# An antibody Fv against a helical face of a bacterial aminotransferase

The surface that the binder covered on this bacterial aminotransferase was largely helical, mixing charged side chains with glutamines and a few aromatic and aliphatic residues.

Target sequence: MLSNLALLDQFFEQYASLFSWVRPQGGCVGFPKLLTGELIDDFTKELVHEEGVLLMPGSIYKNTNNHFRIGFGRKNMPEALKRLERFMKRKHG

Starting Fv: VH: QVQLVQSGAEVKKPGASVKVSCKASGYSLILNDAHWVRQAPGQGLEWMGETSFLLGVTTYNEKFKGKATMTRDTSTSTAYMELSSLRSEDTAVYYCTIEKKMTTGLAYWGQGTLVTVSS VL: DIVMTQTPLSLSVTPGQPASISCRSSQSVVGTSGNNLLEWYLQKPGQSPKLLIYKASNRASGVPDRFSGSGSGTDFTLKISRVEAEDVGVYYCFQAWRYPLTFGQGTKLEIK

Structure prediction before any mutation:
Amino acid sequence: MLSNLALLDQFFEQYASLFSWVRPQGGCVGFPKLLTGELIDDFTKELVHEEGVLLMPGSIYKNTNNHFRIGFGRKNMPEALKRLERFMKRKHG
Amino acid sequence: QVQLVQSGAEVKKPGASVKVSCKASGYSLILNDAHWVRQAPGQGLEWMGETSFLLGVTTYNEKFKGKATMTRDTSTSTAYMELSSLRSEDTAVYYCTIEKKMTTGLAYWGQGTLVTVSS
Amino acid sequence: DIVMTQTPLSLSVTPGQPASISCRSSQSVVGTSGNNLLEWYLQKPGQSPKLLIYKASNRASGVPDRFSGSGSGTDFTLKISRVEAEDVGVYYCFQAWRYPLTFGQGTKLEIK
């Protein structure tokens, strides 16, 4: 079984055209950037509506570069990431 | 072009188990979800669940939770479905199917695996 | 669960004539982006199902343009403008919006 951080690394490697990712040096939170041209505030609102996954947009943390917060310290992170993957495929497919 | 090849037909007695495989030779399924669909004799199609190859996460149709166990092996591009405690009503053709990369719609289907459960 | 209801369950068509199949969902299958997560499949006799239409109206690769899908929300239609002998089989609608994903009961198309 891969760790949650290892799953995130693999996910963002495979989806590097849609997200920019720098592996966090510590803690249980990362801040990927959305590269699709959508505003992160709109993206996260649609995501929670369609898949029930709440990701916090970076604007809440005074981040203006289209980043969002993703936590990986919880048991349900792999299932949340699957729902994000499904959302991206349906939206951008 | 992806070709999915499923394991051969099986005849089982009630109470036994069966494991059906679904392989894409020479093609990576890392960005695909593998779906399983059953079709009982003379009946329609029924979605059983799906597994993300990248993440290894399965979402089951609740009807089959406990009956079916869906897994995958990324290195061999093979999806598996195991059916346990077989009963005669589990007699069906079981299909594996995947979508094209980065789109919806189940574009590629295996040939189906007939599982017959009889005493 | 979202129930998908097809009508008719069977139809018999003279070659060269149009055919139309209806699919109604018990709940909307539209995401917030406006995409109708509705698909159509054909299962020819003795074969695996094949994708015809995705997102209600997009033809899958290799599908002839005599097939078209339309509709939104809860009411969807598959049309075949000129039925050919190779179109015989069972047509299924399928919603990919909410788990569990669900098929309609199927519509058998035959040639008169």

All structures and binding outcomes were estimated by computation, and none was measured. Numbering is sequential along each chain. Each design was built on the reference, the best design so far, and only replacements that improved on it were carried forward.

## Heavy-chain Lys101→Phe and Thr104→Val

In CDR-H3, Lys101 had no lasting target contact, while Thr104 lay against target Arg90. The predicted verdict on the pair was reduced binding. Val104 still met Arg90 and Phe101 found no steady partner, leaving the loss unexplained.

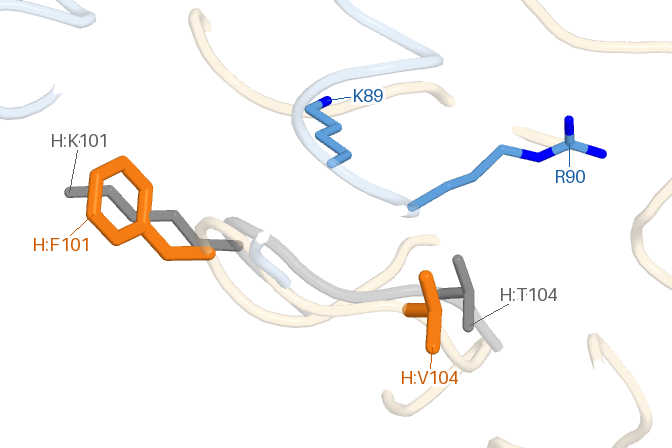
Heavy-chain Lys101→Phe and Thr104→Val with target Lys89 and Arg90, showing old side chains in gray, new in orange and target residues in blue. Only one of the repeated predictions is pictured each time, with dashes for its possible hydrogen bonds; only those that persist from model to model count as bonds in the text.

## Light-chain Trp97→Phe

Trp97 in CDR-L3 rested on target Glu50 and Arg90, its backbone hydrogen-bonded to Arg86. Computed affinity was maintained. Phenylalanine kept only the backbone bond, suggesting that the indole packing was dispensable.

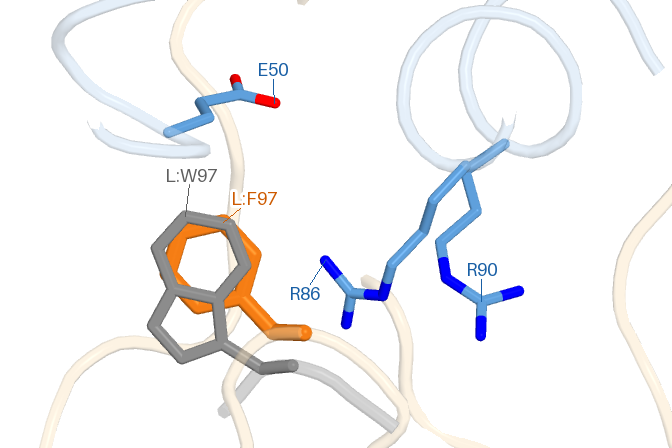
Light-chain Trp97→Phe with target Glu50, Arg86 and Arg90.

## Heavy-chain Leu31→Glu and light-chain Arg98→Tyr

Leu31 in CDR-H1 touched target Gln14 and Tyr15 and made a backbone hydrogen bond to Lys89. Arg98 in CDR-L3 bonded to the backbone of target Glu50. The variant was predicted to perform on par with the reference. Glu31 traded Tyr15 packing for a hydrogen bond to Gln14, while Tyr98 made no steady contact.

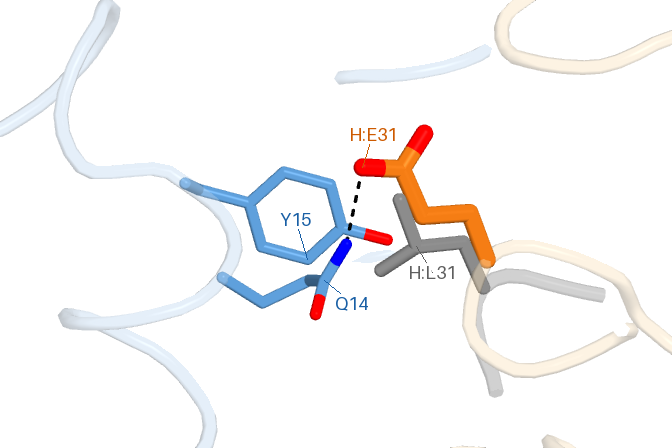
Heavy-chain Leu31→Glu with target Gln14 and Tyr15.

## Light-chain Arg98→Lys

This replacement kept the charge but removed the guanidinium of the residue bonded to target Glu50. Modelling showed no change in affinity. Lysine only grazed target Arg86, so the lost bond probably mattered little.

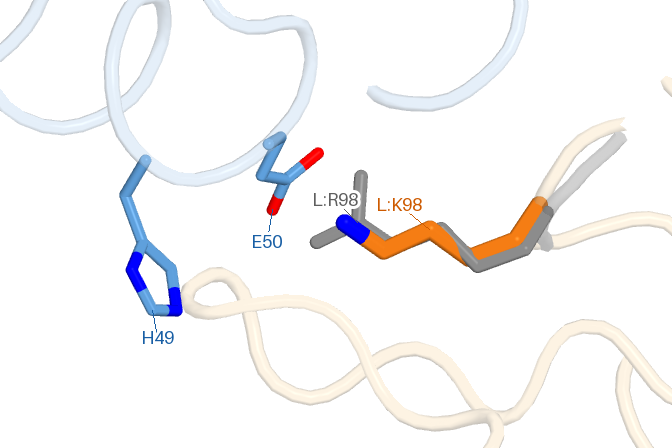
Light-chain Arg98→Lys with target His49 and Glu50.

## Heavy-chain Leu31→Ala and light-chain Arg98→Pro

Alanine shortened the side chain lying on target Gln14 and Tyr15, and proline replaced the hydrogen-bond donor to Glu50. The binder was predicted to hold just as firmly. Ala31 retained Gln14 packing and the backbone bond to target Lys89, while Pro98 was disengaged. Neither original side chain appeared essential.

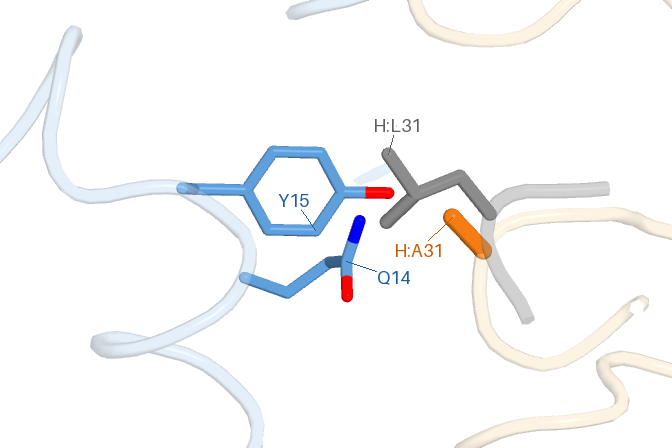
Heavy-chain Leu31→Ala with target Gln14 and Tyr15.

## Heavy-chain Glu50→Pro and Glu99→Asp

Glu50 in CDR-H2 formed a salt bridge with target Lys82, as did Glu99 in CDR-H3 with Lys89. The replacements were predicted to be severely detrimental to binding, and the complex could not be modelled reliably. Proline removed a charge and may have distorted the backbone, while aspartate may have been too short. Their effects could not be separated.

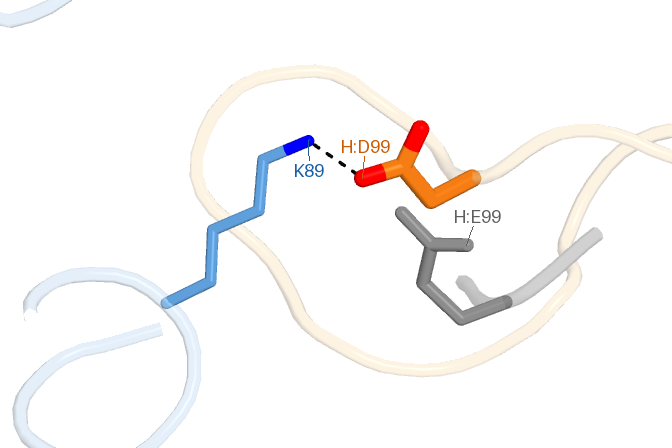
Heavy-chain Glu99→Asp with target Lys89.

## Heavy-chain Ile30→Val and Leu54→Phe

Ile30 in CDR-H1 touched target Gln14, and Leu54 in CDR-H2 nestled among target Gln10, Phe11, Gln14 and Tyr15. The computed verdict was weaker binding. Val30 kept its contact, but Phe54 left Gln14 and Tyr15 and reached target Leu7. Polar links to target Lys82, Glu85 and Lys89 also broke, perhaps because the ring fitted poorly.

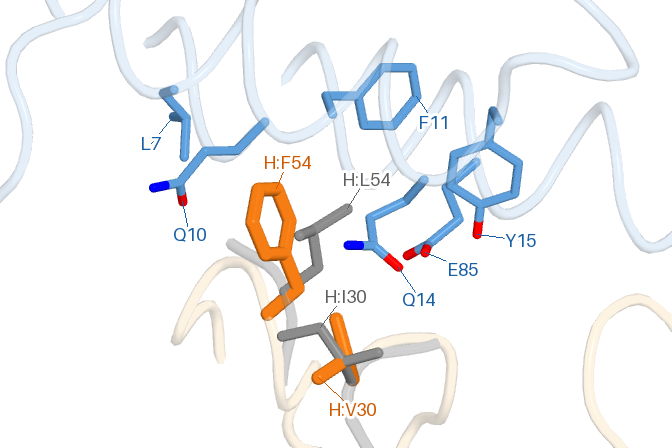
Heavy-chain Ile30→Val and Leu54→Phe with target Leu7, Gln10, Phe11, Gln14 and Tyr15.

## Light-chain Leu37→Phe

Leu37 in CDR-L1 leaned on target Arg90. Predicted affinity improved, and this design became the reference. Phe37 met the same arginine, whose flat cationic group plausibly preferred an aromatic face. Other changes may have contributed: light-chain Thr32 gained a hydrogen bond to target Glu46, although light-chain Trp97 released Arg86 and Arg90.

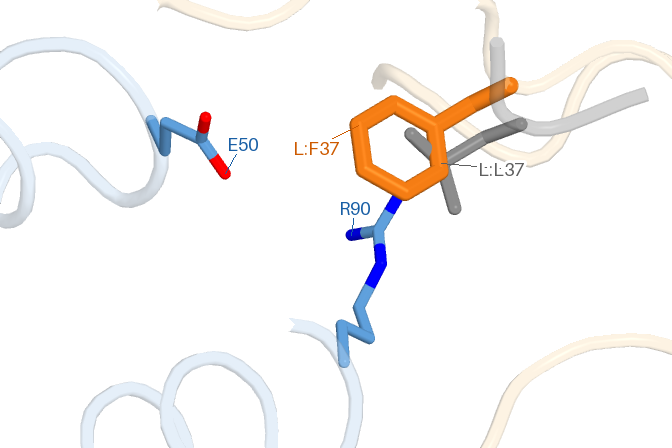
Light-chain Leu37→Phe with target Glu50 and Arg90.

## Light-chain Ser33→Gly

Ser33 in CDR-L1 only brushed target Glu46 and Glu50. In the model, the variant performed about as well as the reference. Glycine remained marginally in touch with Glu50, as befitted a peripheral position.

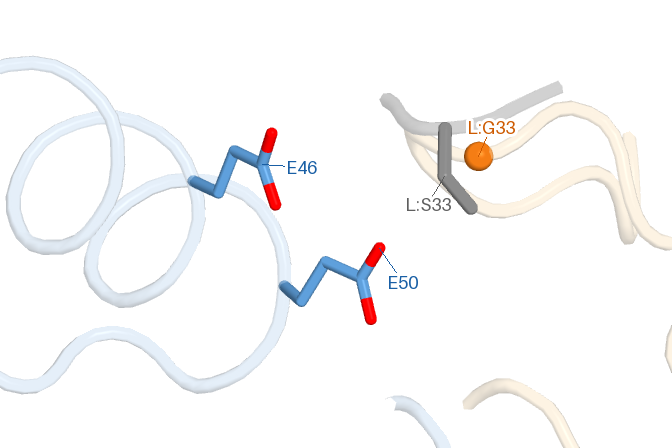
Light-chain Ser33→Gly with target Glu46 and Glu50.

## Heavy-chain Leu31→Phe and light-chain Tyr99→His

Leu31 contacted target Gln14, Tyr15 and Lys89. Tyr99 in CDR-L3 hydrogen-bonded to target Lys82 and Arg86 and lay against Arg83 and Arg86. The pair gave no computed change in affinity. The binder shifted, placing Phe31 on target Gln10 and Gln14 and His99 on Arg86. Heavy-chain Asp33 took over the Lys82 salt bridge from heavy-chain Glu50, possibly compensating for lost bonds.

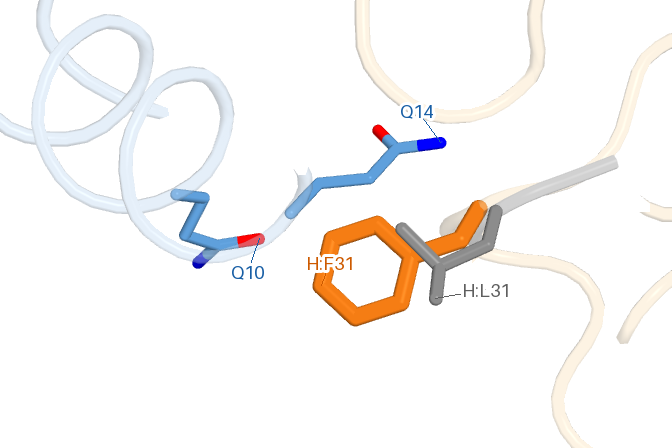
Heavy-chain Leu31→Phe with target Gln10 and Gln14, the old binder superposed on the new pose.

## Heavy-chain Lys101→Arg and Met102→Arg

In CDR-H3, Lys101 lacked a steady partner, whereas Met102 touched target Tyr15 and Lys89 and shared a backbone hydrogen bond with Gly93. With both arginines, the binder was predicted to hold more firmly and became the reference. Arg101 remained free and Arg102 merely skimmed Gly93. Light-chain Trp97 regained its backbone bond to target Arg86, but the contacts offered no clear explanation.

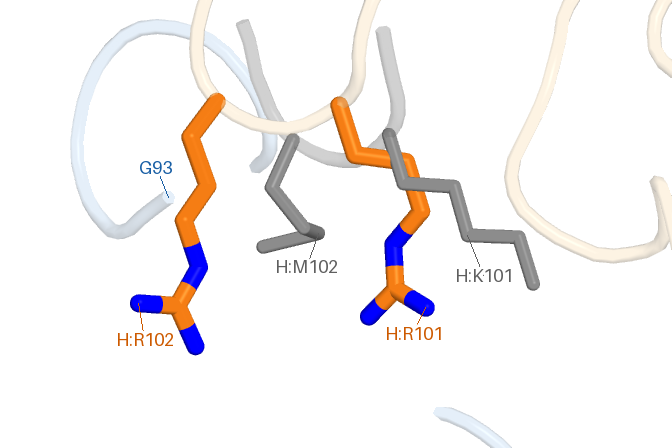
Heavy-chain Lys101→Arg and Met102→Arg with target Gly93, the old binder superposed on the new pose.

## Heavy-chain Val57→Ile and Thr58→Phe

In CDR-H2, Val57 sat on target Pro78 and Lys82, which Thr58 scarcely reached. Enlarging both was predicted to be detrimental to binding. Ile57 added target Leu7, Phe58 made only glancing contact, and heavy-chain Glu99 lost its salt bridge to target Lys89. The added bulk may have changed how the binder sat.

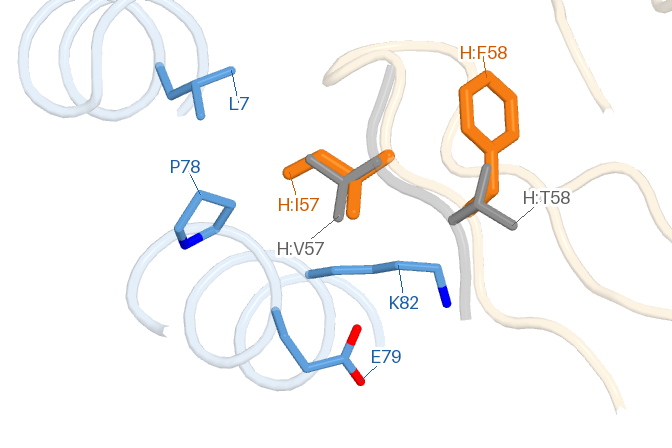
Heavy-chain Val57→Ile and Thr58→Phe with target Leu7, Pro78, Glu79 and Lys82.

## Heavy-chain Leu54→Ile

Leu54 now lay against target Phe11, Gln14, Tyr15 and Glu85. The modelled verdict on its isomer was reduced binding. Isoleucine kept only Gln14 and Tyr15, and the bridge from heavy-chain Glu99 to target Lys89 disappeared. Together with the phenylalanine design, this suggested a site suited to leucine's particular shape.

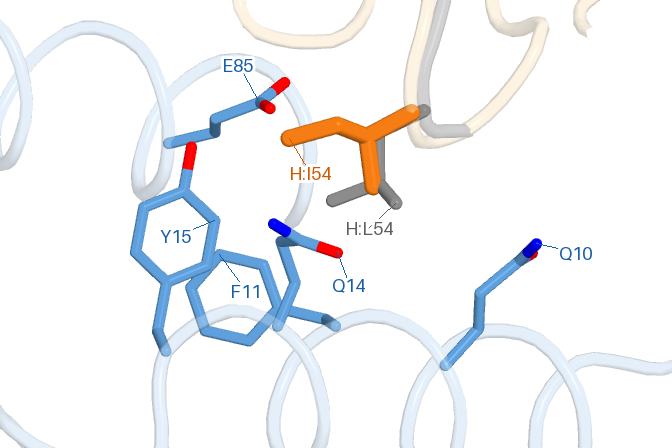
Heavy-chain Leu54→Ile with target Gln10, Phe11, Gln14, Tyr15 and Glu85.

## Heavy-chain Leu55→Ser

Leu55 in CDR-H2 covered target Leu7, Leu81, Lys82 and Glu85. Predicted affinity worsened. Serine made only faint contact with target Leu7, Pro78 and Lys82, and was probably too small and polar for this hydrophobic patch.

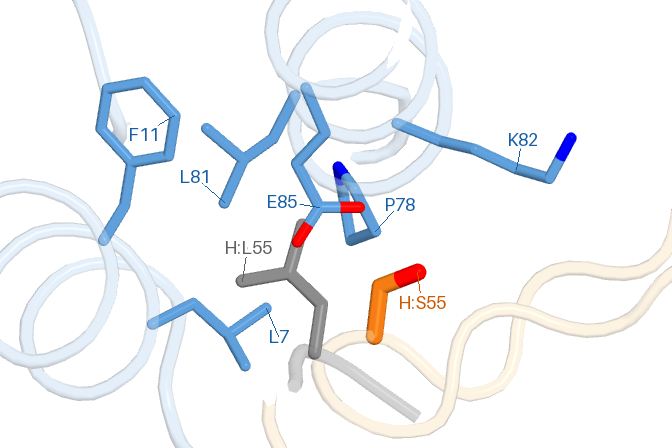
Heavy-chain Leu55→Ser with target Leu7, Pro78, Leu81, Lys82 and Glu85.

## Heavy-chain Asp33→Phe and Arg101→Phe

Asp33 in CDR-H1 formed a salt bridge with target Lys89 but lay near the like-charged Glu85. Arg101 in CDR-H3 had no steady contact. The variant was predicted to outperform the reference, and replaced it.

Phe33 packed against target Lys82, Glu85 and Arg86, and Phe101 settled among Tyr15, Met88, Lys89, His92 and Gly93. Heavy-chain Asn32 gained a hydrogen bond to Tyr15, and heavy-chain Glu50 a salt bridge to Arg86. Relief of repulsion and burial of the rings probably helped, though neither replacement was tested alone. Phe101 had found no partner in the earlier Val104 design, so its fit apparently depended on its surroundings.

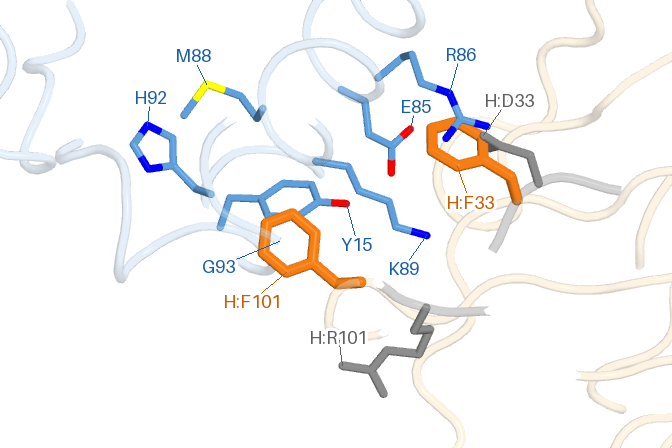
Heavy-chain Asp33→Phe and Arg101→Phe with target Tyr15, Glu85, Arg86, Met88, Lys89, His92 and Gly93.

## Heavy-chain Thr103→Gly

Thr103 in CDR-H3 hydrogen-bonded through its backbone to target Lys89. The variant showed a computed loss in affinity. Glycine lost that contact, and the newly gained bonds to target Tyr15 and Arg86 went too. Since glycine can form backbone bonds, the likely cause was a more flexible loop.

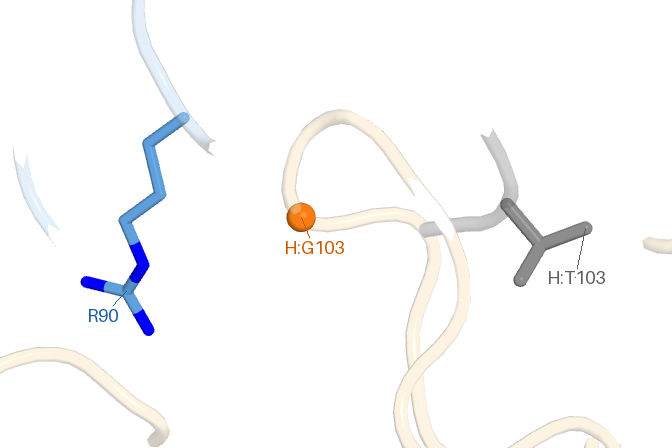
Heavy-chain Thr103→Gly with target Arg90, the old binder superposed on the new pose.

## Heavy-chain Asn32→Asp and Phe33→Asp

In CDR-H1, Asn32 hydrogen-bonded to target Tyr15 and Glu85, and Phe33 covered Lys82, Glu85 and Arg86. With both aspartates, the binder was predicted to hold far less firmly. Asp32 lost the hydrogen bonds, while Asp33 recovered the bridge to target Lys89 but again lay near Glu85. Repulsion and lost packing probably outweighed that bridge.

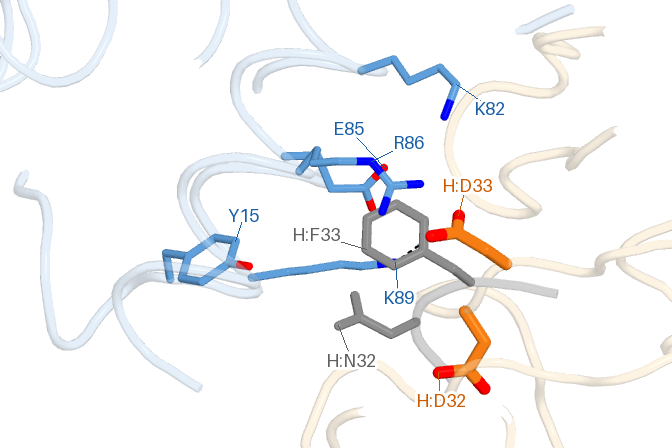
Heavy-chain Asn32→Asp and Phe33→Asp with target Tyr15, Lys82, Glu85, Arg86 and Lys89.

## The resulting design

The best design carried light-chain Leu37→Phe and heavy-chain Asp33→Phe, Lys101→Phe (by way of arginine) and Met102→Arg. It was predicted to bind far better than the starting Fv, with a confidently modelled interface.

Final Fv: VH: QVQLVQSGAEVKKPGASVKVSCKASGYSLILNFAHWVRQAPGQGLEWMGETSFLLGVTTYNEKFKGKATMTRDTSTSTAYMELSSLRSEDTAVYYCTIEKFRTTGLAYWGQGTLVTVSS VL: DIVMTQTPLSLSVTPGQPASISCRSSQSVVGTSGNNFLEWYLQKPGQSPKLLIYKASNRASGVPDRFSGSGSGTDFTLKISRVEAEDVGVYYCFQAWRYPLTFGQGTKLEIK

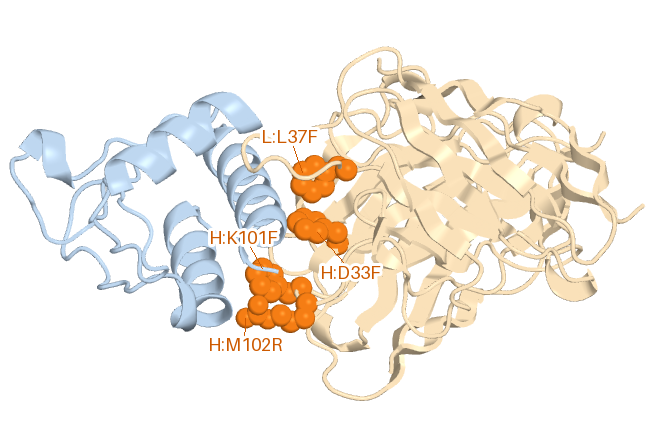
The final complex, with the target pale blue, the binder pale orange and side chains differing from the start as orange spheres.

## What the target asked of a binder

The predictions favored acidic partners for target Lys82, Arg86 and Lys89, supplied by heavy-chain Glu50 and Glu99. Near target Glu85 they favored neutral residues, with heavy-chain Asn32 and Ser52 providing hydrogen bonds. Aromatic rings were favored at light-chain 37, against target Arg90, and jointly at heavy-chain 33 and 101. Heavy-chain 54 and 55 did best as leucines, covering the patch around target Leu7, Phe11 and Leu81.

The predictions disfavored reshaping or shrinking those leucines, enlarging heavy-chain 57 and 58 together, and placing glycine at heavy-chain 103. The largest computed losses followed replacing both heavy-chain glutamates, or putting aspartates at heavy-chain 32 and 33. Heavy-chain 31 and light-chain 33, 97, 98 and 99 tolerated the replacements tried, without predicted gain.